# Designing a minibinder for archaeal transcription elongation factor Spt5

Target, Spt5: MGLFIVKTAIGREGQVMDFLASNTKKMQGVHSLIYPHGMTGYIIVEAVNPDVIRHIAAGVPYVKGVLRTPTTYAEIEHLVEFKPETIDVNKGDIVSVIAGPFKGEKAKVVRVDLQKQQIVLELLEAAVPIPITIGLDSVKVITKAAQVAEQKASDEARQKELKDTFSDEVTE

Starting binder: NDDENLPPIIIKDKLGNIIFIAIFSKKSKKIAKKLLKKFKKKKKKFKSPKEMQRAVLKAVKKKGGNLGILLFVVGLLLSN

The two are predicted to dock like this:
Amino acid sequence: MGLFIVKTAIGREGQVMDFLASNTKKMQGVHSLIYPHGMTGYIIVEAVNPDVIRHIAAGVPYVKGVLRTPTTYAEIEHLVEFKPETIDVNKGDIVSVIAGPFKGEKAKVVRVDLQKQQIVLELLEAAVPIPITIGLDSVKVITKAAQVAEQKASDEARQKELKDTFSDEVTE
Amino acid sequence: NDDENLPPIIIKDKLGNIIFIAIFSKKSKKIAKKLLKKFKKKKKKFKSPKEMQRAVLKAVKKKGGNLGILLFVVGLLLSN
């Protein structure tokens, strides 16, 4: 088992993640797909060997290749390190469920799907948290952390500016 | 069927960017359940999220788990 890197077209990492995840439904040997926020143009795949990765990547648009040299957890640890900071309605926020069969329960946000206006929660009182999916309008944030909206907008504008600056170069 | 991968879990950073998608099987979910219960009891023992993540990593490797299980368990433990 190893950690391998898939090179992608810059800005298409999320689409590649979705395609690769779909291709793993009938494939054994892929354990996780990781797109670290600060690693543009690359995706980390945990798999038994690189041949499995080449198989799921075959025909996937925006994939530029699979790097021959595997990486290690130590080399990527800083990219997947969880920090204690919590923000907005993000992973790790503590919310109260205000509607539905789990009304009155406190839960931890596992993920947010803004396109579907849904969040995945895990109840705090469960021995093993089972993810539940409910609408964004069915929760109230109890514990809210940092002010990150300004930083997010700044980072997106900076990446767009850099992309426009290098639009004349064919670098994928 | 029972061995099919479960829908992937998407974890986002505080800016809303996707950090990872984990592939979960029924077996991996059982491993995650055991580890979450174990480390929930030990949560106060760790001085930092990094120390906790490394301890969970060691336990994941011992049980034949994967990085997706690690990140899922650590993410839930640190959300409290």
């Amino acid at each position: 088992m190893g950690l391998f890197i898939v090179k992608t077209a810059i800005g298409r990492e999320g689409q590649v993640m979705d395609f690769l995840a779909s291709n793993t439904k009938k494939m054994q040997g892929v354990h996780s797909l990781i797109y670290p926020h600060g690693m543009t143009g690359y995706i980390i795949v945990e798999a038994v060997n690189p041949d499995v990765i080449r198989h799921i990547a075959a025909g996937v648009p925006y994939v530029k290749g699979v790097l021959r040299t595997p990486t290690t957890y130590a080399e990527i640890e800083h990219l997947v390190e969880f920090k204690p900071e919590t923000i907005d309605v993000n992973k790790g926020d503590i919310v109260s469920v205000i509607a539905g069969p789990f009304k009155g329960e406190k839960a931890k946000v596992v993920r947010v799907d803004l396109q579907k206006q849904q969040i995945v929660l895990e109840l705090l009182e469960a021995a093993v948290p089972i993810p539940i999916t409910i609408g964004l309008d069915s929760v109230k944030v109890i514990t809210k952390a940092a002010q990150v909206a300004e930083q997010k907008a700044s980072d997106e504008a900076r990446q767009k500016e850099l992309k426009d600056t290098f639009s004349d170069e064919v670098t994928e | 069927n029972d061995d099919e991968n479960l829908p992937p879990i998407i974890i986002k950073d505080k800016l809303g960017n996707i950090i990872f998608i984990a592939i979960f099987s029924k077996k991996s979910k059982k491993i995650a359940k055991k580890l979450l219960k174990k480390f929930k009891k030990k949560k106060k023992k760790f001085k930092s999220p990094k120390e906790m993540q490394r301890a969970v990593l060691k336990a994941v490797k011992k049980k034949g788990g994967n990085l997706g299980i690690l990140l899922f368990v650590v993410g839930l433990l640190l959300s409290n």

Every structure and outcome here is a computed prediction, and none comes from measurement.

## N66R

Q: Can you say whether N66R hurts or helps predicted binding?

A: Neither. In a binder loop, Asn66 rests against target His31. Arginine keeps that contact, adds a hydrogen bond to it and reaches target Met1. However, the binder shifts and its Leu71 leaves target Phe82, which may cancel the gain. We keep the starting design.

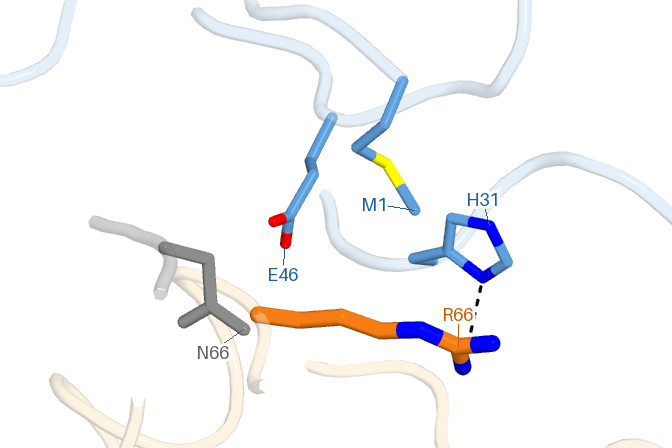
N66R near target Met1, His31 and Glu46, with the old side chain gray, the new one orange and target residues blue. These views use one predicted model apiece and draw its polar contacts as dashes; a bond that most other predictions lack is treated as absent in the text.

## L67F

Q: How does L67F change binding?

A: It erodes predicted binding. Leu67, in the binder's third helix, nestles against target Leu3, Ile34 and Tyr73 while its backbone hydrogen-bonds to target Glu46. With phenylalanine, the binder cannot be placed reliably. The ring is also hydrophobic, so size or shape is the likely problem. Leucine stays.

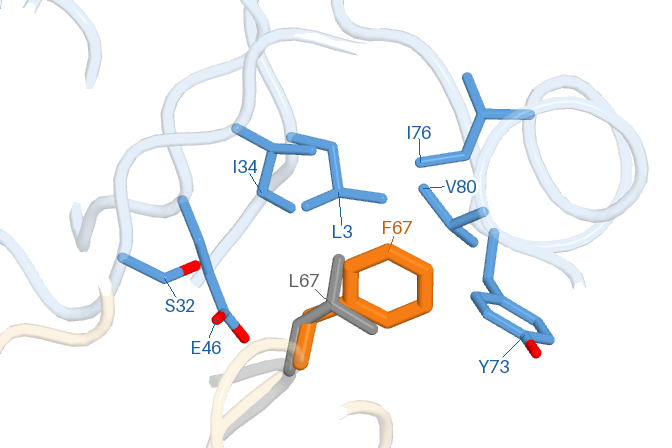
L67F laid onto the earlier pose, beside target Leu3, Ile34, Glu46 and Tyr73.

## L76E

Q: Does L76E help or hurt?

A: It hurts predicted binding, so we drop it. Leu76, also in the binder's third helix, has no lasting target contact, yet glutamate leaves the binding mode uncertain. The contacts do not explain this; perhaps the charge disturbs the binder's own packing.

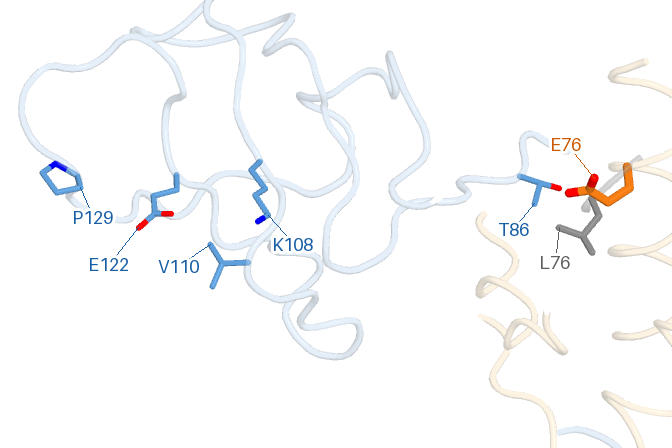
L76E with target Thr86, Lys108, Val110, Glu122 and Pro129.

## I18T/R54M

Q: Would I18T/R54M be preferred over the best design so far?

A: No; neither is predicted to bind better. Ile18, in the binder's second strand, only grazes target Tyr35 and His37. The candidate docks differently, with Thr18 against target Met17 and hydrogen-bonded to target Asp18. In the binder's second helix, uncharged Met54 loses the salt bridge from Arg54 to target Glu77. Gain and loss may balance, but we cannot separate them.

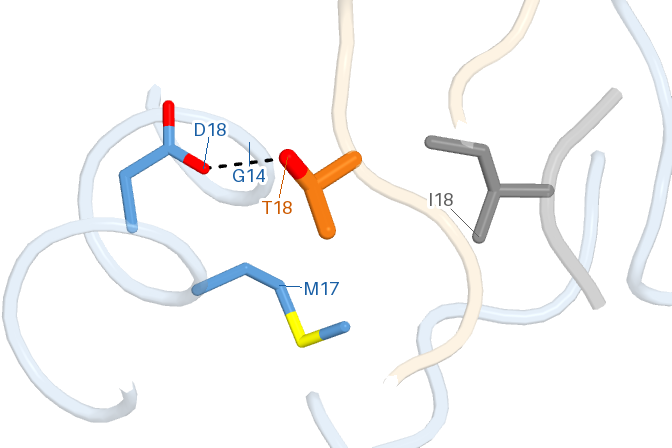
I18T near target Gly14, Met17 and Asp18, with the old binder laid onto the new pose.

## Q53R

Q: Would you say Q53R hurts or helps binding?

A: It hurts, by prediction. From the binder's second helix, Gln53 hydrogen-bonds to target Tyr73 and the backbone of target Val80 and Phe82. Arginine yields no dependable complex. Glutamine's amide can both donate and accept hydrogen bonds, a fit that longer, charged arginine probably cannot copy. Glutamine stays.

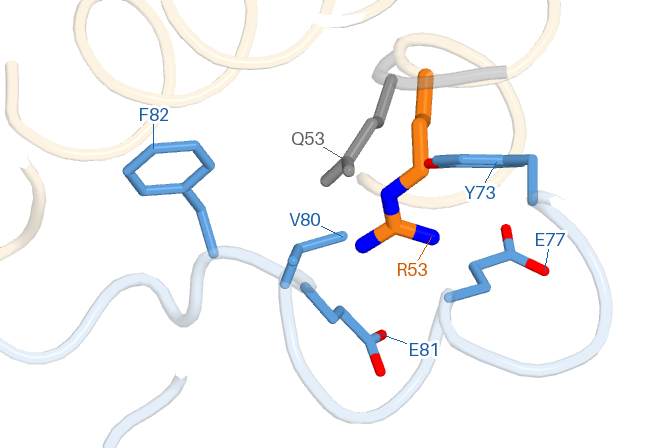
Q53R laid onto the earlier pose, near target Tyr73, Val80 and Phe82.

## I21L

Q: Briefly, what does I21L do to binding?

A: It leaves predicted binding as is. Binder Ile21, in the second strand, touches target Met17 and pairs backbones with target Leu33. Leucine keeps both interactions and adds packing against target Ala21 and Leu33. As the pose shifts, binder Ile23 meets target Thr24, but binder Leu71 loses target Phe82. The trade appears even, and isoleucine remains.

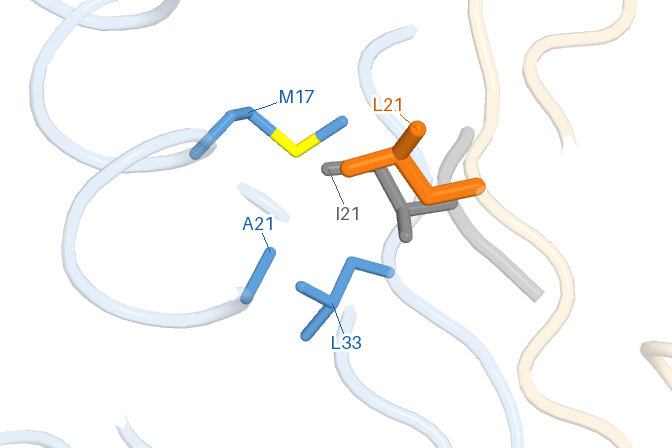
I21L beside target Met17, Ala21 and Leu33, with the old binder laid onto the new pose.

## K12F

Q: Does K12F help or hurt?

A: Neither, in the prediction. Lys12, in the binder's first strand, has no regular partner. Phe12 lies against target Pro36, Val80 and Phe82 and pairs backbones with target Tyr35. That hydrophobic patch suits a ring, but the binder now docks differently, so these contacts do not simply add to the old ones. We keep lysine.

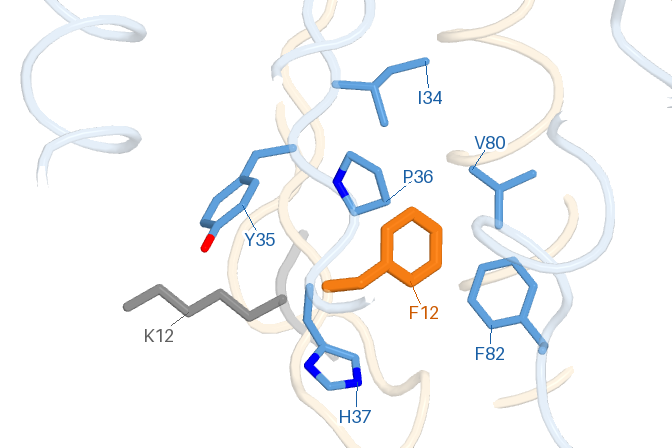
K12F near target Tyr35, Pro36, Val80 and Phe82, with the old binder laid onto the new pose.

## L70F

Q: Would the L70F candidate be preferred for engaging Spt5?

A: No, the best design so far is predicted to bind better. Leu70, in the binder's third helix, leans on target Tyr73. Phenylalanine could in principle stack there, but no trustworthy pose emerges, suggesting too little room for a ring.

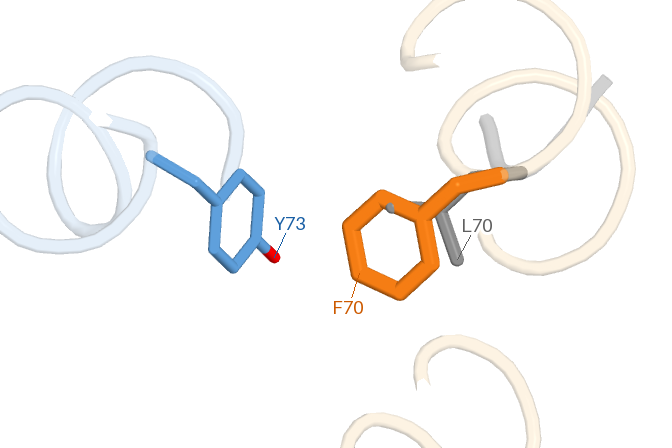
L70F laid onto the earlier pose, beside target Tyr73.

## P8D

Q: Can you say whether P8D hurts or helps?

A: Neither; predicted binding is about the same. Pro8, in a binder loop, has no sustained target contact. Aspartate only brushes target Ala21 and Lys25, forming no salt bridge despite the lysine's opposite charge. The pose shifts, and binder Leu71 loses target Phe82. Proline stays.

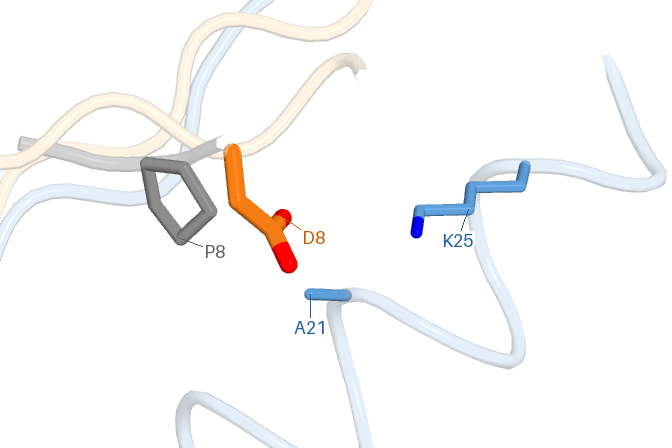
P8D near target Ala21 and Lys25.

## K33E

Q: How does K33E change binding?

A: It boosts predicted binding, and we carry it forward. Position 33, in the binder's first helix, makes no steady contact with either side chain. Elsewhere, a shifted pose brings binder Ile21 against target Leu33 and binder Ile23 against target Thr24, while the backbone of binder Asp3 hydrogen-bonds to target Gln28. The effect seems indirect; glutamate may ease repulsion within this lysine-rich helix.

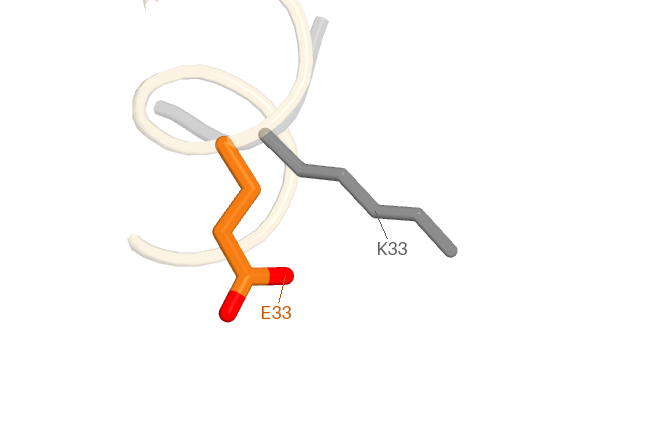
K33E, with the old binder laid onto the new pose and no target residue close enough to draw.

## I19Y

Q: Does I19Y help or hurt?

A: It helps predicted binding and joins K33E. In the binder's second strand, Ile19 pairs backbones with target Tyr35 and touches target Phe82. Tyrosine keeps the pairing, but lies against target Gly14 and Met17 and hydrogen-bonds to Asp18 on the same helix. Glycine plausibly leaves room for the ring, while aspartate suits its hydroxyl. The pose also adjusts: binder Asn17 pairs backbones with target His37, and binder Ile18 covers target Val80 and Phe82.

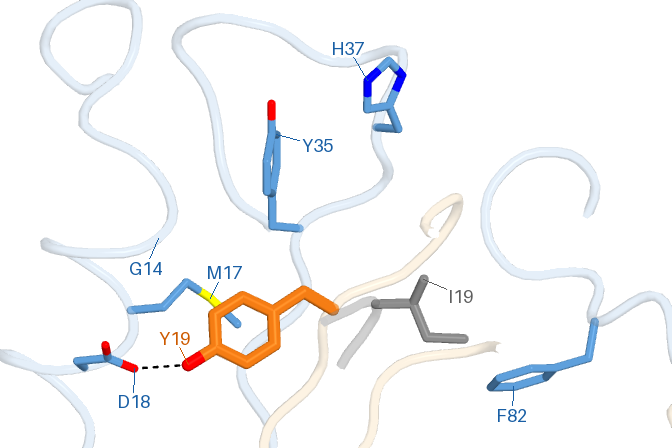
I19Y with target Gly14, Met17, Asp18, Tyr35 and Phe82.

## Q53L

Q: Would Q53L be preferred over the best design so far?

A: No, it is predicted to bind far worse. Leucine's side chain cannot make the hydrogen bonds from binder Gln53 to target Tyr73, Val80 and Phe82, and it scarcely reaches the tyrosine. The binder shifts, and its Val74 loses target Phe82. Together with Q53R, this suggests the site needs a polar group of glutamine's size and shape.

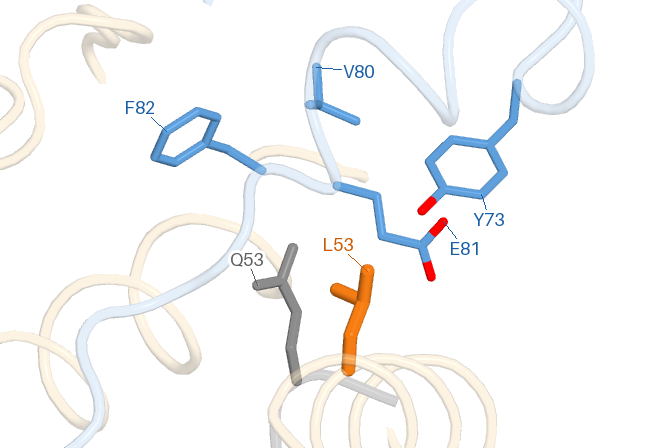
Q53L beside target Tyr73, Val80, Glu81 and Phe82.

## L67K

Q: Would you say L67K hurts or helps binding?

A: It hurts predicted binding severely and is discarded. Binder Leu67 fits against target Leu3, Ile34 and Tyr73, whereas lysine gives no convincing placement. Burying a charge there is probably costly, even with target Glu46 nearby. Recall L67F: both shape and hydrophobicity seem to matter.

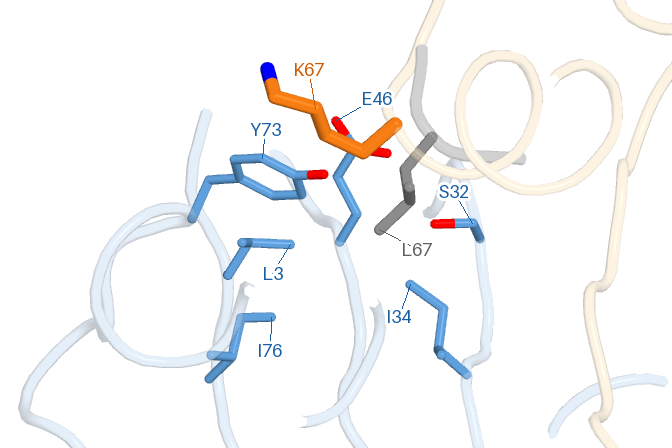
L67K among target Leu3, Ile34, Glu46 and Tyr73.

## Y19I/I23Y

Q: In short, how does Y19I/I23Y change binding?

A: It greatly erodes predicted binding, and neither substitution is kept. Y19I removes the binder tyrosine that engages target Gly14, Met17 and Asp18. Along the same strand, Ile23 sits against target Thr24, Val30 and His31 and pairs backbones with that histidine. The candidate has no reliable pose. Since the earlier design with Ile19 does dock, crowding by Tyr23 is plausible, though both substitutions may contribute to the drop.

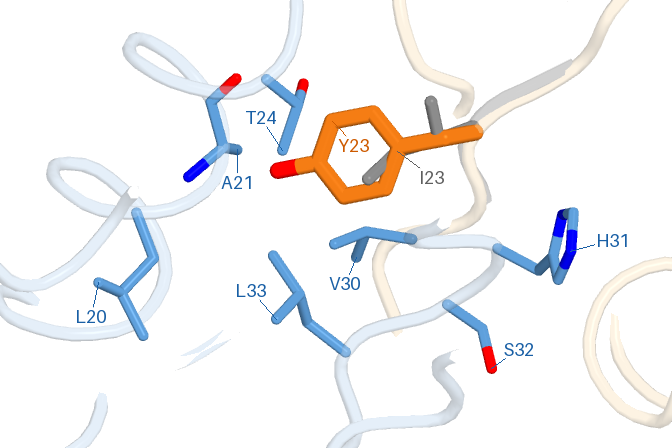
I23Y laid onto the earlier pose, near target Thr24, Val30, His31 and Leu33.

## N5P/N66S

Q: Does N5P/N66S help or hurt?

A: It helps predicted binding, and both substitutions stay. Yet both binder loop positions give up contacts. Pro5 loses the hydrogen bonds from Asn5 to the backbone of target Thr24 and Met27, and Ser66 only skims target His31 and Glu46, where Asn66 packs.

The binder shifts, bringing its Pro8 against target Lys25, its Ile10 against target Ala21 and its Lys12 into a salt bridge with target Asp18. Binder Asp3, Ile18 and Phe20 release target Gln28, Phe82 and Ile34, respectively. The new seating may explain the gain, but we cannot credit either substitution alone.

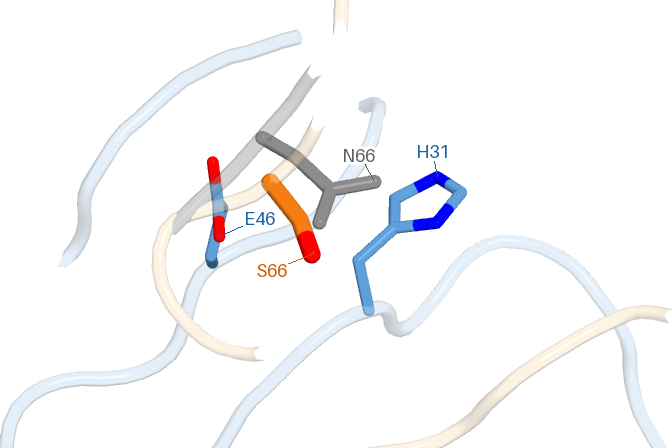
N66S near target His31 and Glu46, with the old binder laid onto the new pose.

## I18F/I21V

Q: Would I18F/I21V be preferred for engaging Spt5?

A: No, the best design so far is expected to bind better. Binder Phe18 keeps target Val80 but trades target Pro36 for Phe82. The shorter binder Val21 keeps target Ala21 and Leu33 but loses target Met17. Binder Leu15, Phe20 and Ser66 gain contacts, while those just acquired by Pro8, Ile10 and Lys12 vanish. A looser hold on the target helix bearing Met17 may be responsible, though the substitutions are not tested separately.

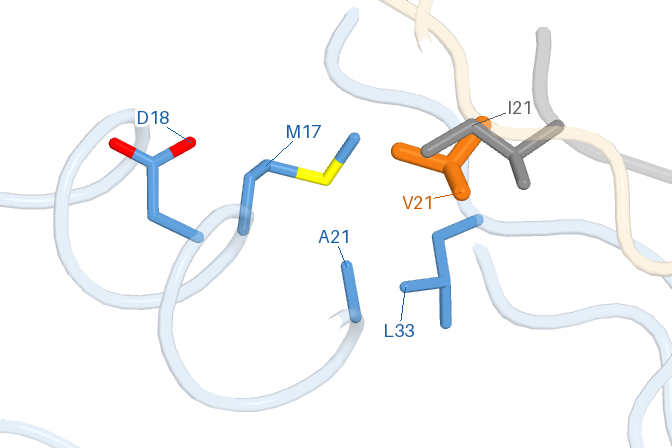
I21V beside target Met17, Asp18, Ala21 and Leu33.

## What Spt5 wants from a binder

The overall best design carries N5P/I19Y/K33E/N66S. It is predicted to bind far better than the start, with a confidently modelled interface.

Final binder: NDDEPLPPIIIKDKLGNIYFIAIFSKKSKKIAEKLLKKFKKKKKKFKSPKEMQRAVLKAVKKKGGSLGILLFVVGLLLSN

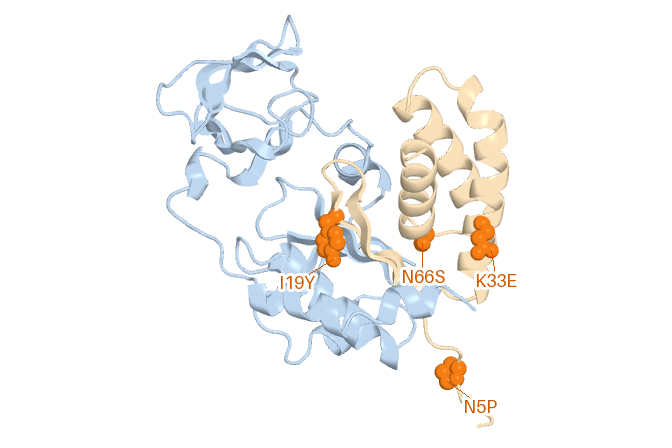
The final complex, with the target pale blue, the binder pale orange and side chains that differ from the start as orange spheres.

The predictions favor backbone pairing of binder Asn17, Tyr19, Ile21 and Ile23 with target His37, Tyr35, Leu33 and His31. Side chains along this stretch cover the neighboring target helix: tyrosine at 19 reaches Gly14, Met17 and Asp18, isoleucine or leucine at 21 reaches Met17, and isoleucine at 23 meets Thr24. Binder Pro8, Ile10 and Lys12 add packing and a salt bridge on that helix.

From the binder's helices, they favor glutamine at 53, bonding to the backbone of target Val80 and Phe82, and leucine at 67, against target Leu3, Ile34 and Tyr73. Away from the interface, they prefer glutamate to lysine at binder position 33.

They disfavor phenylalanine at binder positions 67 and 70, lysine at 67, glutamate at 76, and arginine or leucine at 53, as well as the pairs Y19I/I23Y and I18F/I21V. Extra contacts at one residue often bring no predicted gain, so judge each substitution across the whole interface.